# A nanobody against a rhodanese domain

The surface this nanobody covers is mostly helical, with a few loop residues and a mixture of nonpolar, polar and charged side chains. It belongs to a rhodanese domain-containing protein from the PVC group of bacteria, and the sequence shown may be one domain of that protein.

Target sequence: MIDPSWEVDVPSVMEMKSVRMIDIRTADEVAFAPLAGEHEHIPMDRLLNEPEAIHPDEVTILVCAAGIRSGMATEWFRKQGVDSVYSLIGGQPVWNQIYTMN

Starting nanobody: QVQLVESGGGLVQAGGSLRLSCAASGSISRFNSMGWYRQAPGKQREVVATSFRSGSTKYADSVKGRFTISRDNDKNTVDLQMNNLKPEDTADYYCRAFILVSEDDLREYWGQGTQVTVSS

In silico complex, binder last:
Amino acid sequence: MIDPSWEVDVPSVMEMKSVRMIDIRTADEVAFAPLAGEHEHIPMDRLLNEPEAIHPDEVTILVCAAGIRSGMATEWFRKQGVDSVYSLIGGQPVWNQIYTMN
Amino acid sequence: QVQLVESGGGLVQAGGSLRLSCAASGSISRFNSMGWYRQAPGKQREVVATSFRSGSTKYADSVKGRFTISRDNDKNTVDLQMNNLKPEDTADYYCRAFILVSEDDLREYWGQGTQVTVSS
């Protein structure tokens, strides 16, 4: 169970002036249903092997299909002492729905 | 199934050094991270040092410059060299490891701990 203070909803992310978004889904998932807007793609297994990709000076939002994998990755980073990372509630489908409405 | 066994704890004078070792029952090259955590009586468990598979390391601010984590893939060990020890370093020290088995399965393993006591 992830700490709720490590989760963020889509409206809150859209209000942030400077935020980094990382899509942690597999390449096949990204090809099938691309994440809307400006982002990076770093699959979860690669991210957990290269944790220096997360910079402590910037807020980073992890995005997956439903928020489960991103919650696991966020918890893992927090347990390693990396406090700049958050999980997006609802994942790519909720993000895309709200992003494309505007 | 992974077993982690810590060794090297004991009683030491302030300013002294200790080296903790964590031996794994299997190959550590598959672990996404291995590290050391500590828990003093009545306090929450805190991260001390982490060795990531990439070779990068991360330290708690309270131990930076004094503690060094190192990984030996051939011996399947992760060591914590602790120098210039202070009484506030007194705690049970635990080895911890993570492995991503599948995209939905991130497993966590703990050792049973080793006690470090730093006397003033």

All structures and changes in binding described here come from computation, not experiment. Residues are numbered sequentially along each chain, without an antibody numbering scheme. Each step mutates the parent sequence, meaning the best binder so far.

## The binder's CDR loops

What do isoleucine in place of Ser33, in CDR1, and lysine in place of Arg96, in CDR3, do together? The pair is inferior by the score. Neither the starting nanobody nor this variant can be placed reliably on the target, so contacts offer no explanation.

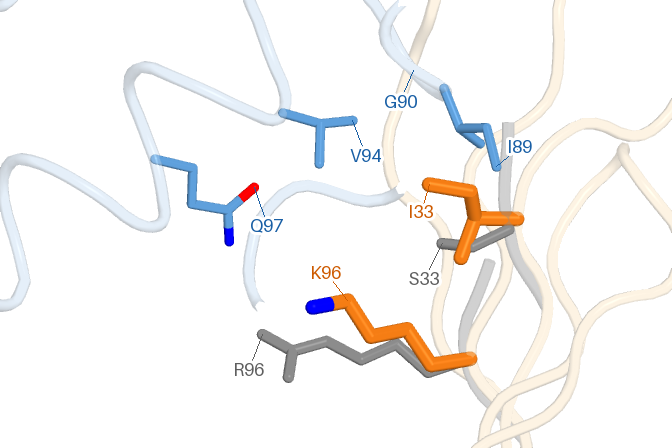
Ile33 and Lys96 (orange) replace the old side chains (gray) near target Ile89, Gly90, Val94 and Gln97 (blue), with the old binder laid onto the new pose. Here and below, any dashes link polar atoms that lie close in one sampled model; the text follows the consensus of the predictions, so the two can differ.

How does the binder fare with arginine in place of Lys58, in CDR2, and serine in place of Arg107, in CDR3? By the score, it is inferior. One mutation keeps a positive charge and the other removes one, but the binding position remains uncertain.

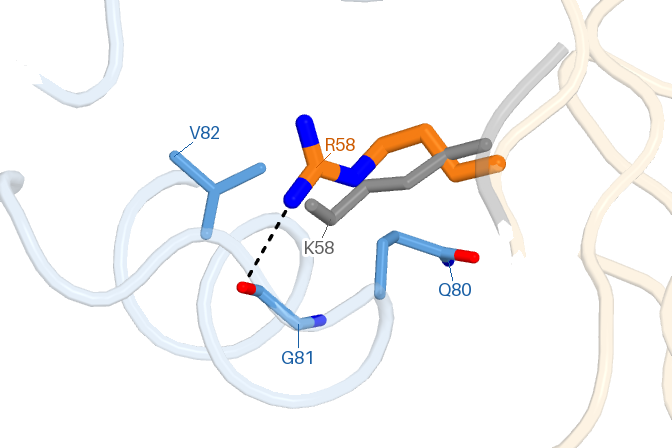
Arginine replaces the binder's Lys58 near target Gln80, Gly81 and Val82.

What about asparagine in place of Ser102, in CDR3? This step is inferior by the score. The side chain grows while staying polar, and there is no dependable model of what it meets.

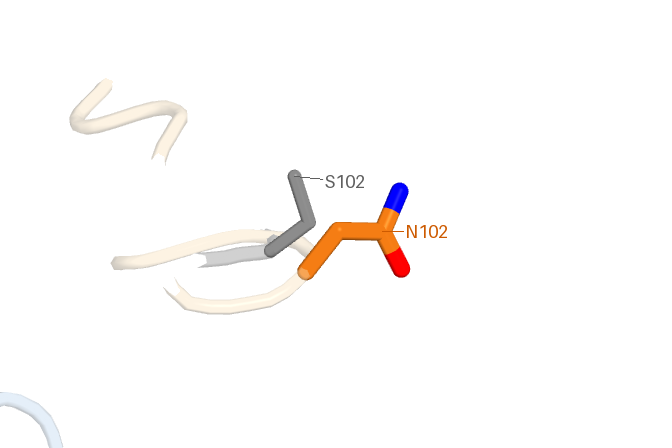
Asparagine replaces the binder's Ser102, with no target residue close enough to draw.

What follows from asparagine in place of Asp104, also in CDR3? The score rates it inferior. A negative charge disappears with little change in shape, and the interface stays unresolved.

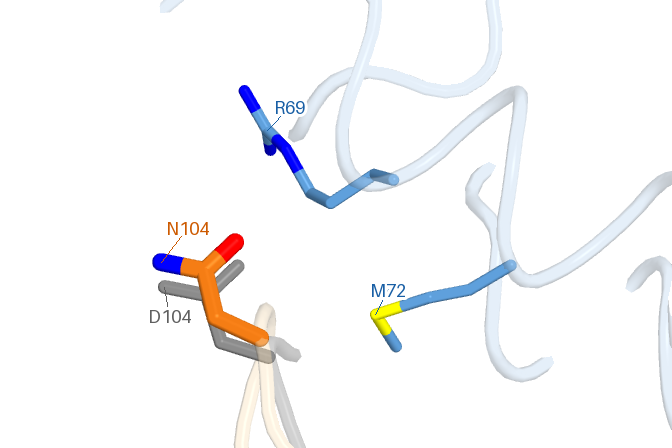
Asparagine replaces the binder's Asp104 near target Arg69 and Met72.

And lysine in place of Asp104? It too is inferior by the score. Reversing the charge, like removing it, leaves the binder without a clear placement.

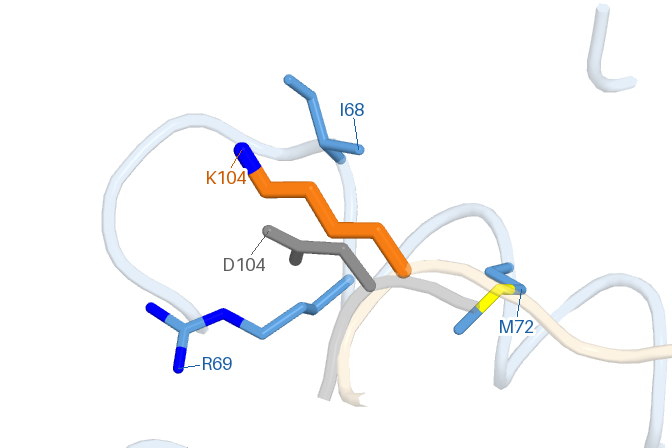
Lysine replaces the binder's Asp104 near target Ile68, Arg69 and Met72.

How does threonine in place of Leu100 compare? The result is inferior by the score. This CDR3 side chain becomes smaller and more polar, though its partners cannot be assigned in either design.

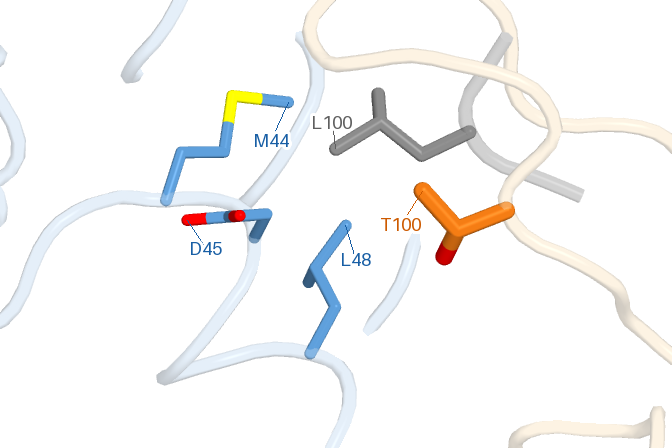
Threonine replaces the binder's Leu100 near target Met44, Asp45 and Leu48.

What does alanine in place of Ser33 do? It gives an inferior design by the score. CDR1 loses a hydroxyl, but the models are too uncertain to show whether a hydrogen bond goes with it. The starting nanobody remains the parent sequence.

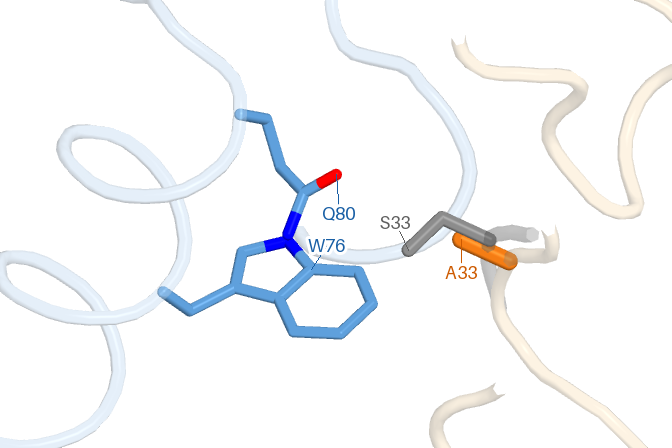
Alanine replaces the binder's Ser33 near target Trp76 and Gln80.

## Around the target's Asn49 and Trp76

What happens with isoleucine in place of Arg53, in CDR2? The variant is superior by the score and becomes the parent sequence. The binder now has a well-defined position, with Ile53 resting against target Asn49. A compact nonpolar side chain may fit here more easily than a long, charged one, although the arginine's contacts are unknown.

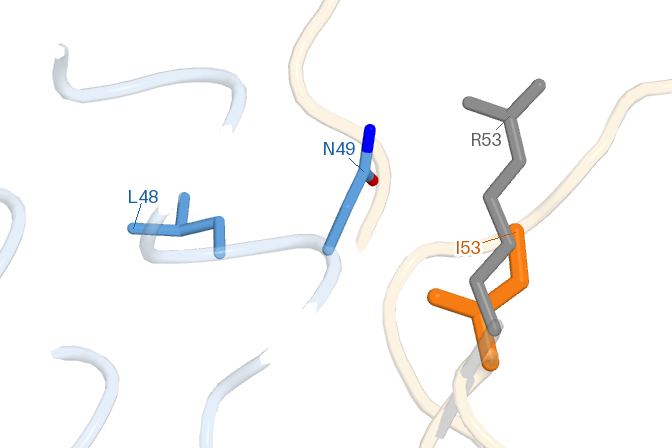
Isoleucine replaces the binder's Arg53 near target Leu48 and Asn49.

What comes of leucine in place of Asn32, in CDR1, with tyrosine in place of Phe98, in CDR3? Together they are far inferior by the score. In the parent sequence, Asn32 hydrogen-bonds to target Asn49 and lies against target Trp76, while Phe98 contacts target Trp76, Lys79 and Gln80. The variant has no reliable placement, and this step alone cannot divide the blame.

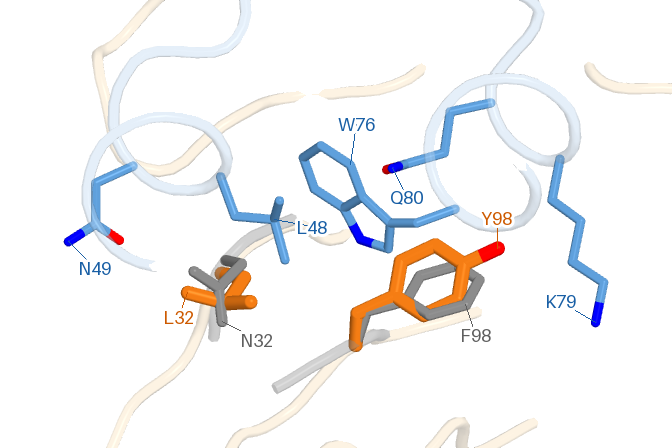
Binder Leu32 and Tyr98 are laid onto the earlier pose, near target Leu48, Asn49, Trp76, Lys79 and Gln80.

How does CDR2 respond to aspartate in place of Ser54? By the score, the design is far inferior. Ser54 hydrogen-bonds to target Glu52, whereas the variant cannot be positioned with confidence. Aspartate would put one negative charge beside another and remove a hydrogen-bond donor, a likely reason for the drop.

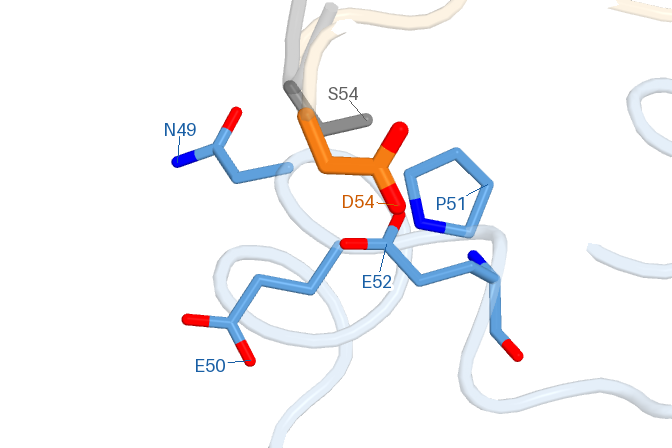
Binder Asp54 is laid onto the earlier pose, near target Asn49, Glu50, Pro51 and Glu52.

What is the effect of tryptophan in place of Ser33? This mutation is far inferior by the score. The serine hydrogen-bonds to target Gln80, and with tryptophan the whole complex becomes uncertain. Crowding is plausible, but since alanine also fares poorly in the starting design, the site may need a hydroxyl as well as small size.

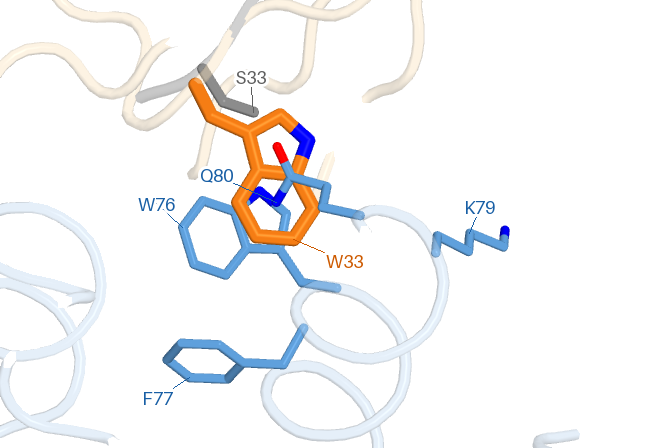
Binder Trp33 is laid onto the earlier pose, near target Trp76, Phe77, Lys79 and Gln80.

What does leucine in place of Asn32 do alone? It is superior by the score and is carried forward. Leu32 gives up the hydrogen bond to target Asn49, keeps contact with target Trp76 and reaches target Leu48. Those two nonpolar neighbours probably suit leucine better than an amide, even though binder Leu100 loses contact with target Met44 and Asp45. The earlier pair's decline therefore points to Tyr98 or to the combination.

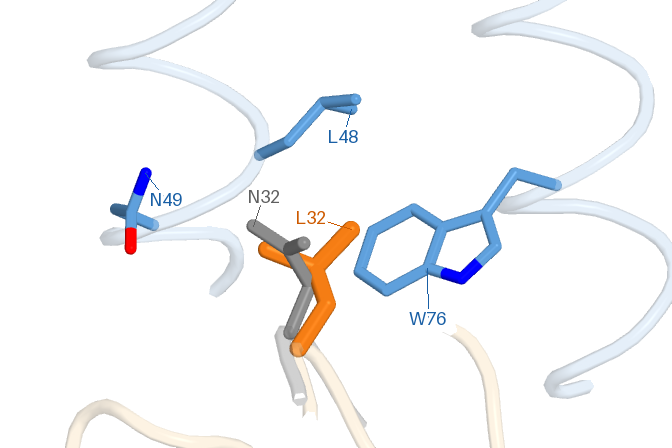
Leucine replaces the binder's Asn32 near target Leu48, Asn49 and Trp76.

## The patches around target Met72, Glu52 and Lys79

Where does leucine in place of Asp104 lead? The score rates it superior, and it joins the parent sequence. Aspartate only grazes target Met72, while leucine brushes target Ile68, Arg69 and Met72. Elsewhere, binder Leu100 regains target Asp45 and binder Leu106 loses target Met72. These small shifts do not clearly explain the gain.

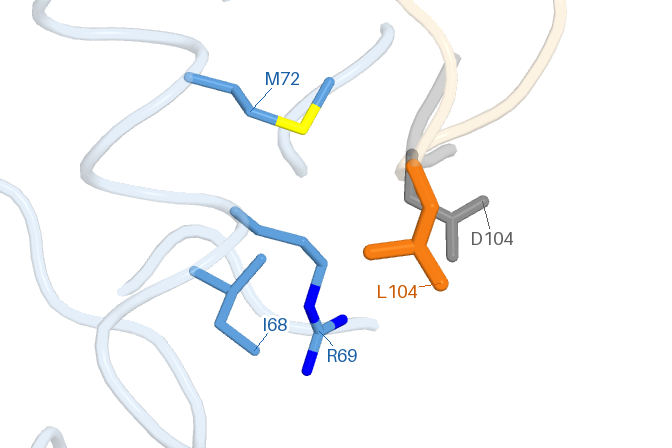
Leucine replaces the binder's Asp104 near target Ile68, Arg69 and Met72.

What about threonine in place of Ser54 together with phenylalanine in place of Arg96? The combination is inferior by the score. Thr54 keeps the hydrogen bond to target Glu52 and adds packing there. Phe96 meets target Gln80, whereas Arg96 lies against the like-charged target Lys79.

Hydrogen bonds also rearrange: binder Ser33 switches from target Trp76 to Gln80, binder Tyr37 loses the backbone of target Lys79, and binder Thr50 loses its bond to target Gln80. These losses may outweigh any relief of repulsion, but neither mutation is isolated.

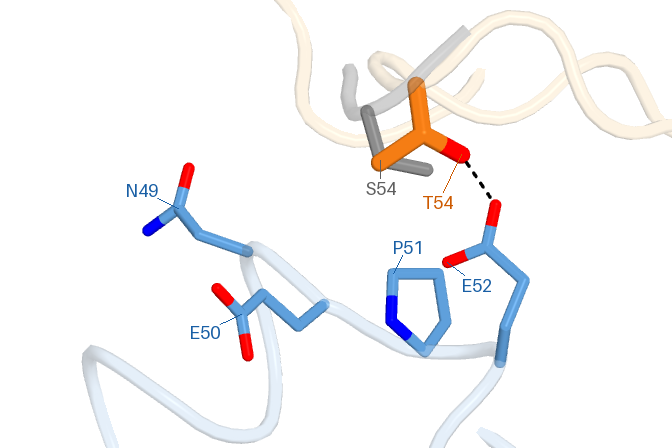
Threonine replaces the binder's Ser54 near target Asn49, Glu50, Pro51 and Glu52.

How does glycine in place of Ser54 fare? It is far inferior by the score. The hydrogen bond to target Glu52 vanishes, leaving only a faint contact with target Asn49, and binder Ser33 loses its bond to target Trp76. Taken with the aspartate result, this suggests that a hydroxyl matters here, though glycine's flexibility could also contribute.

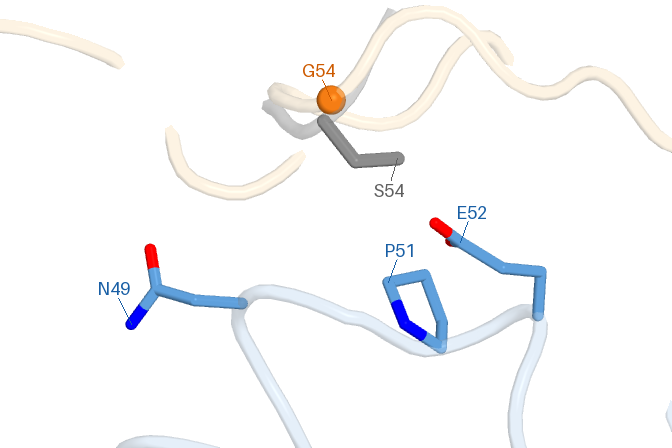
Glycine replaces the binder's Ser54 near target Asn49, Pro51 and Glu52.

What does tyrosine in place of Phe98 do as a single mutation? By the score, the variant is inferior. The ring still lies against target Trp76 and Gln80 but loses target Lys79. The added hydroxyl may keep it from seating as closely as phenylalanine does.

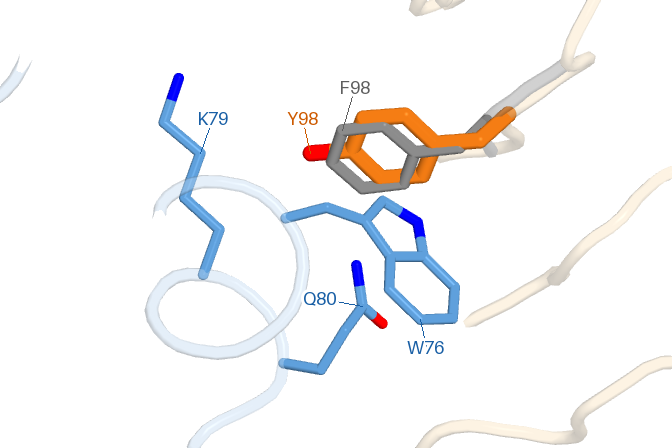
Tyrosine replaces the binder's Phe98 near target Trp76, Lys79 and Gln80.

What results from leucine in place of Ser56, in CDR2, with alanine in place of Arg96? This pair is far superior by the score, and both enter the parent sequence. Leu56 settles against target Pro51 and Glu52, which serine only skims. Ala96 makes no lasting target contact, so the positive charge beside target Lys79 is gone. Binder Ser33 gains a hydrogen bond to target Gln80 as binder Thr50 loses one. Better packing and less repulsion are both plausible causes, and their shares cannot be separated.

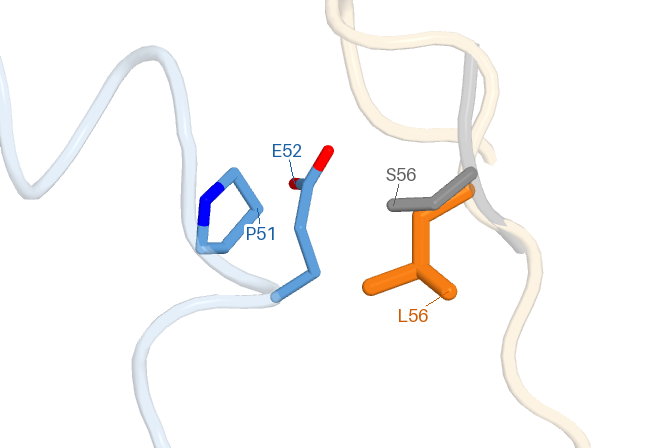
Leucine replaces the binder's Ser56 near target Pro51 and Glu52.

What happens with glycine in place of Phe98? The score rates the design far inferior. Without the ring that spans target Trp76, Lys79 and Gln80, the binder has no dependable position. Alongside the milder loss with tyrosine, this suggests that Phe98 is a closely fitted anchor.

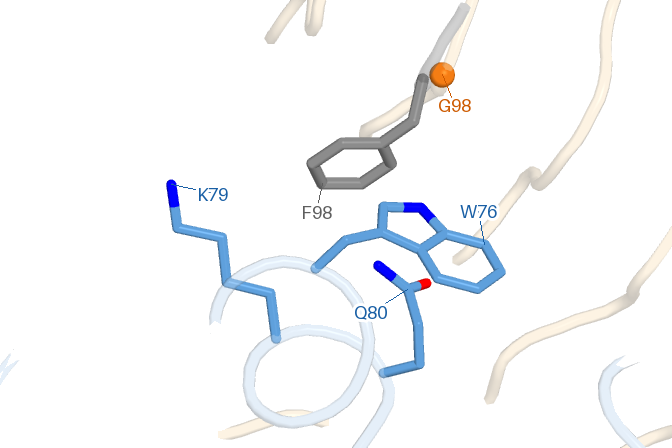
Binder Gly98 is laid onto the earlier pose, near target Trp76, Lys79 and Gln80.

How does tyrosine in place of Leu104 compare? The two are about level by the score, so leucine stays. Where leucine makes only glancing contacts, tyrosine rests against target Ile68 and Arg69 and hydrogen-bonds to the latter. The added contacts bring no clear gain in predicted binding, and the structure does not show why.

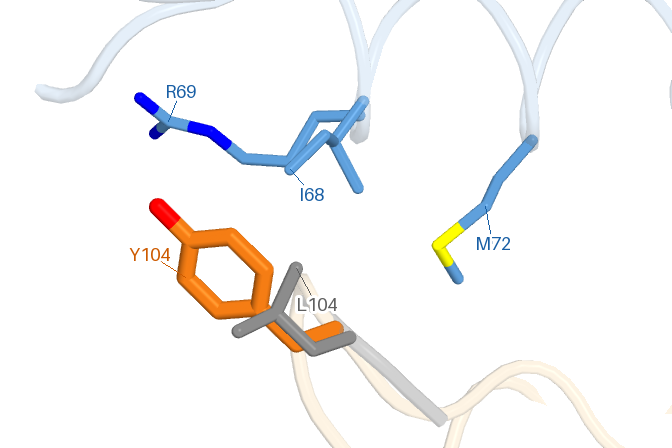
Tyrosine replaces the binder's Leu104 near target Ile68, Arg69 and Met72.

## The whole interface

The best design carries Leu32, Ile53, Leu56, Ala96 and Leu104. It is far superior to the start by the score, and its interface is predicted with confidence.

Final sequence: QVQLVESGGGLVQAGGSLRLSCAASGSISRFLSMGWYRQAPGKQREVVATSFISGLTKYADSVKGRFTISRDNDKNTVDLQMNNLKPEDTADYYCAAFILVSELDLREYWGQGTQVTVSS

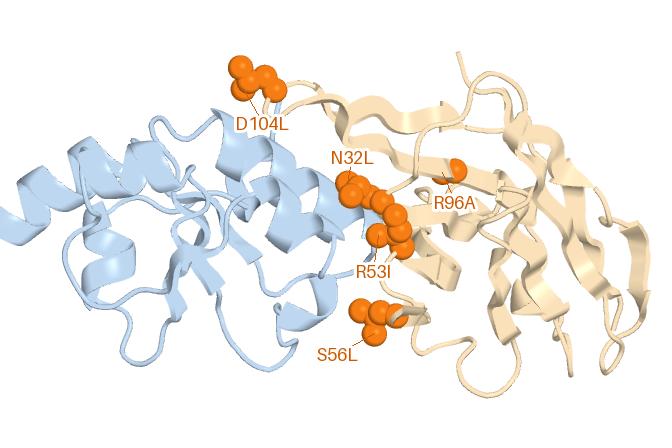
The final complex shows the target in pale blue and the binder in pale orange, with side chains that differ from the start as orange spheres.

The predictions favor a nonpolar cluster around target Trp76, supplied by binder Leu32, Phe52, Phe98 and Leu106. Beside it, they favor aliphatic side chains in CDR2, with Ile53 against target Asn49 and Leu56 against target Pro51 and Glu52. The support for Leu56 is shared with a small, neutral residue at binder position 96.

Small hydroxyl side chains are preferred at binder positions 33 and 54, where Ser33 bonds to target Trp76 and Gln80, and Ser54 to target Glu52. The model also has binder Tyr37 bonded to the backbone of target Lys79, and salt bridges from binder Glu103 to target Arg69 and from binder Glu108 to target Lys79, though no step tests these. At binder position 104, leucine and tyrosine serve about equally.

The predictions argue against bulk at binder position 33, an acidic side chain or glycine at 54, and removing or hydroxylating the ring at 98. More tentatively, they favor keeping positive charge away from target Lys79.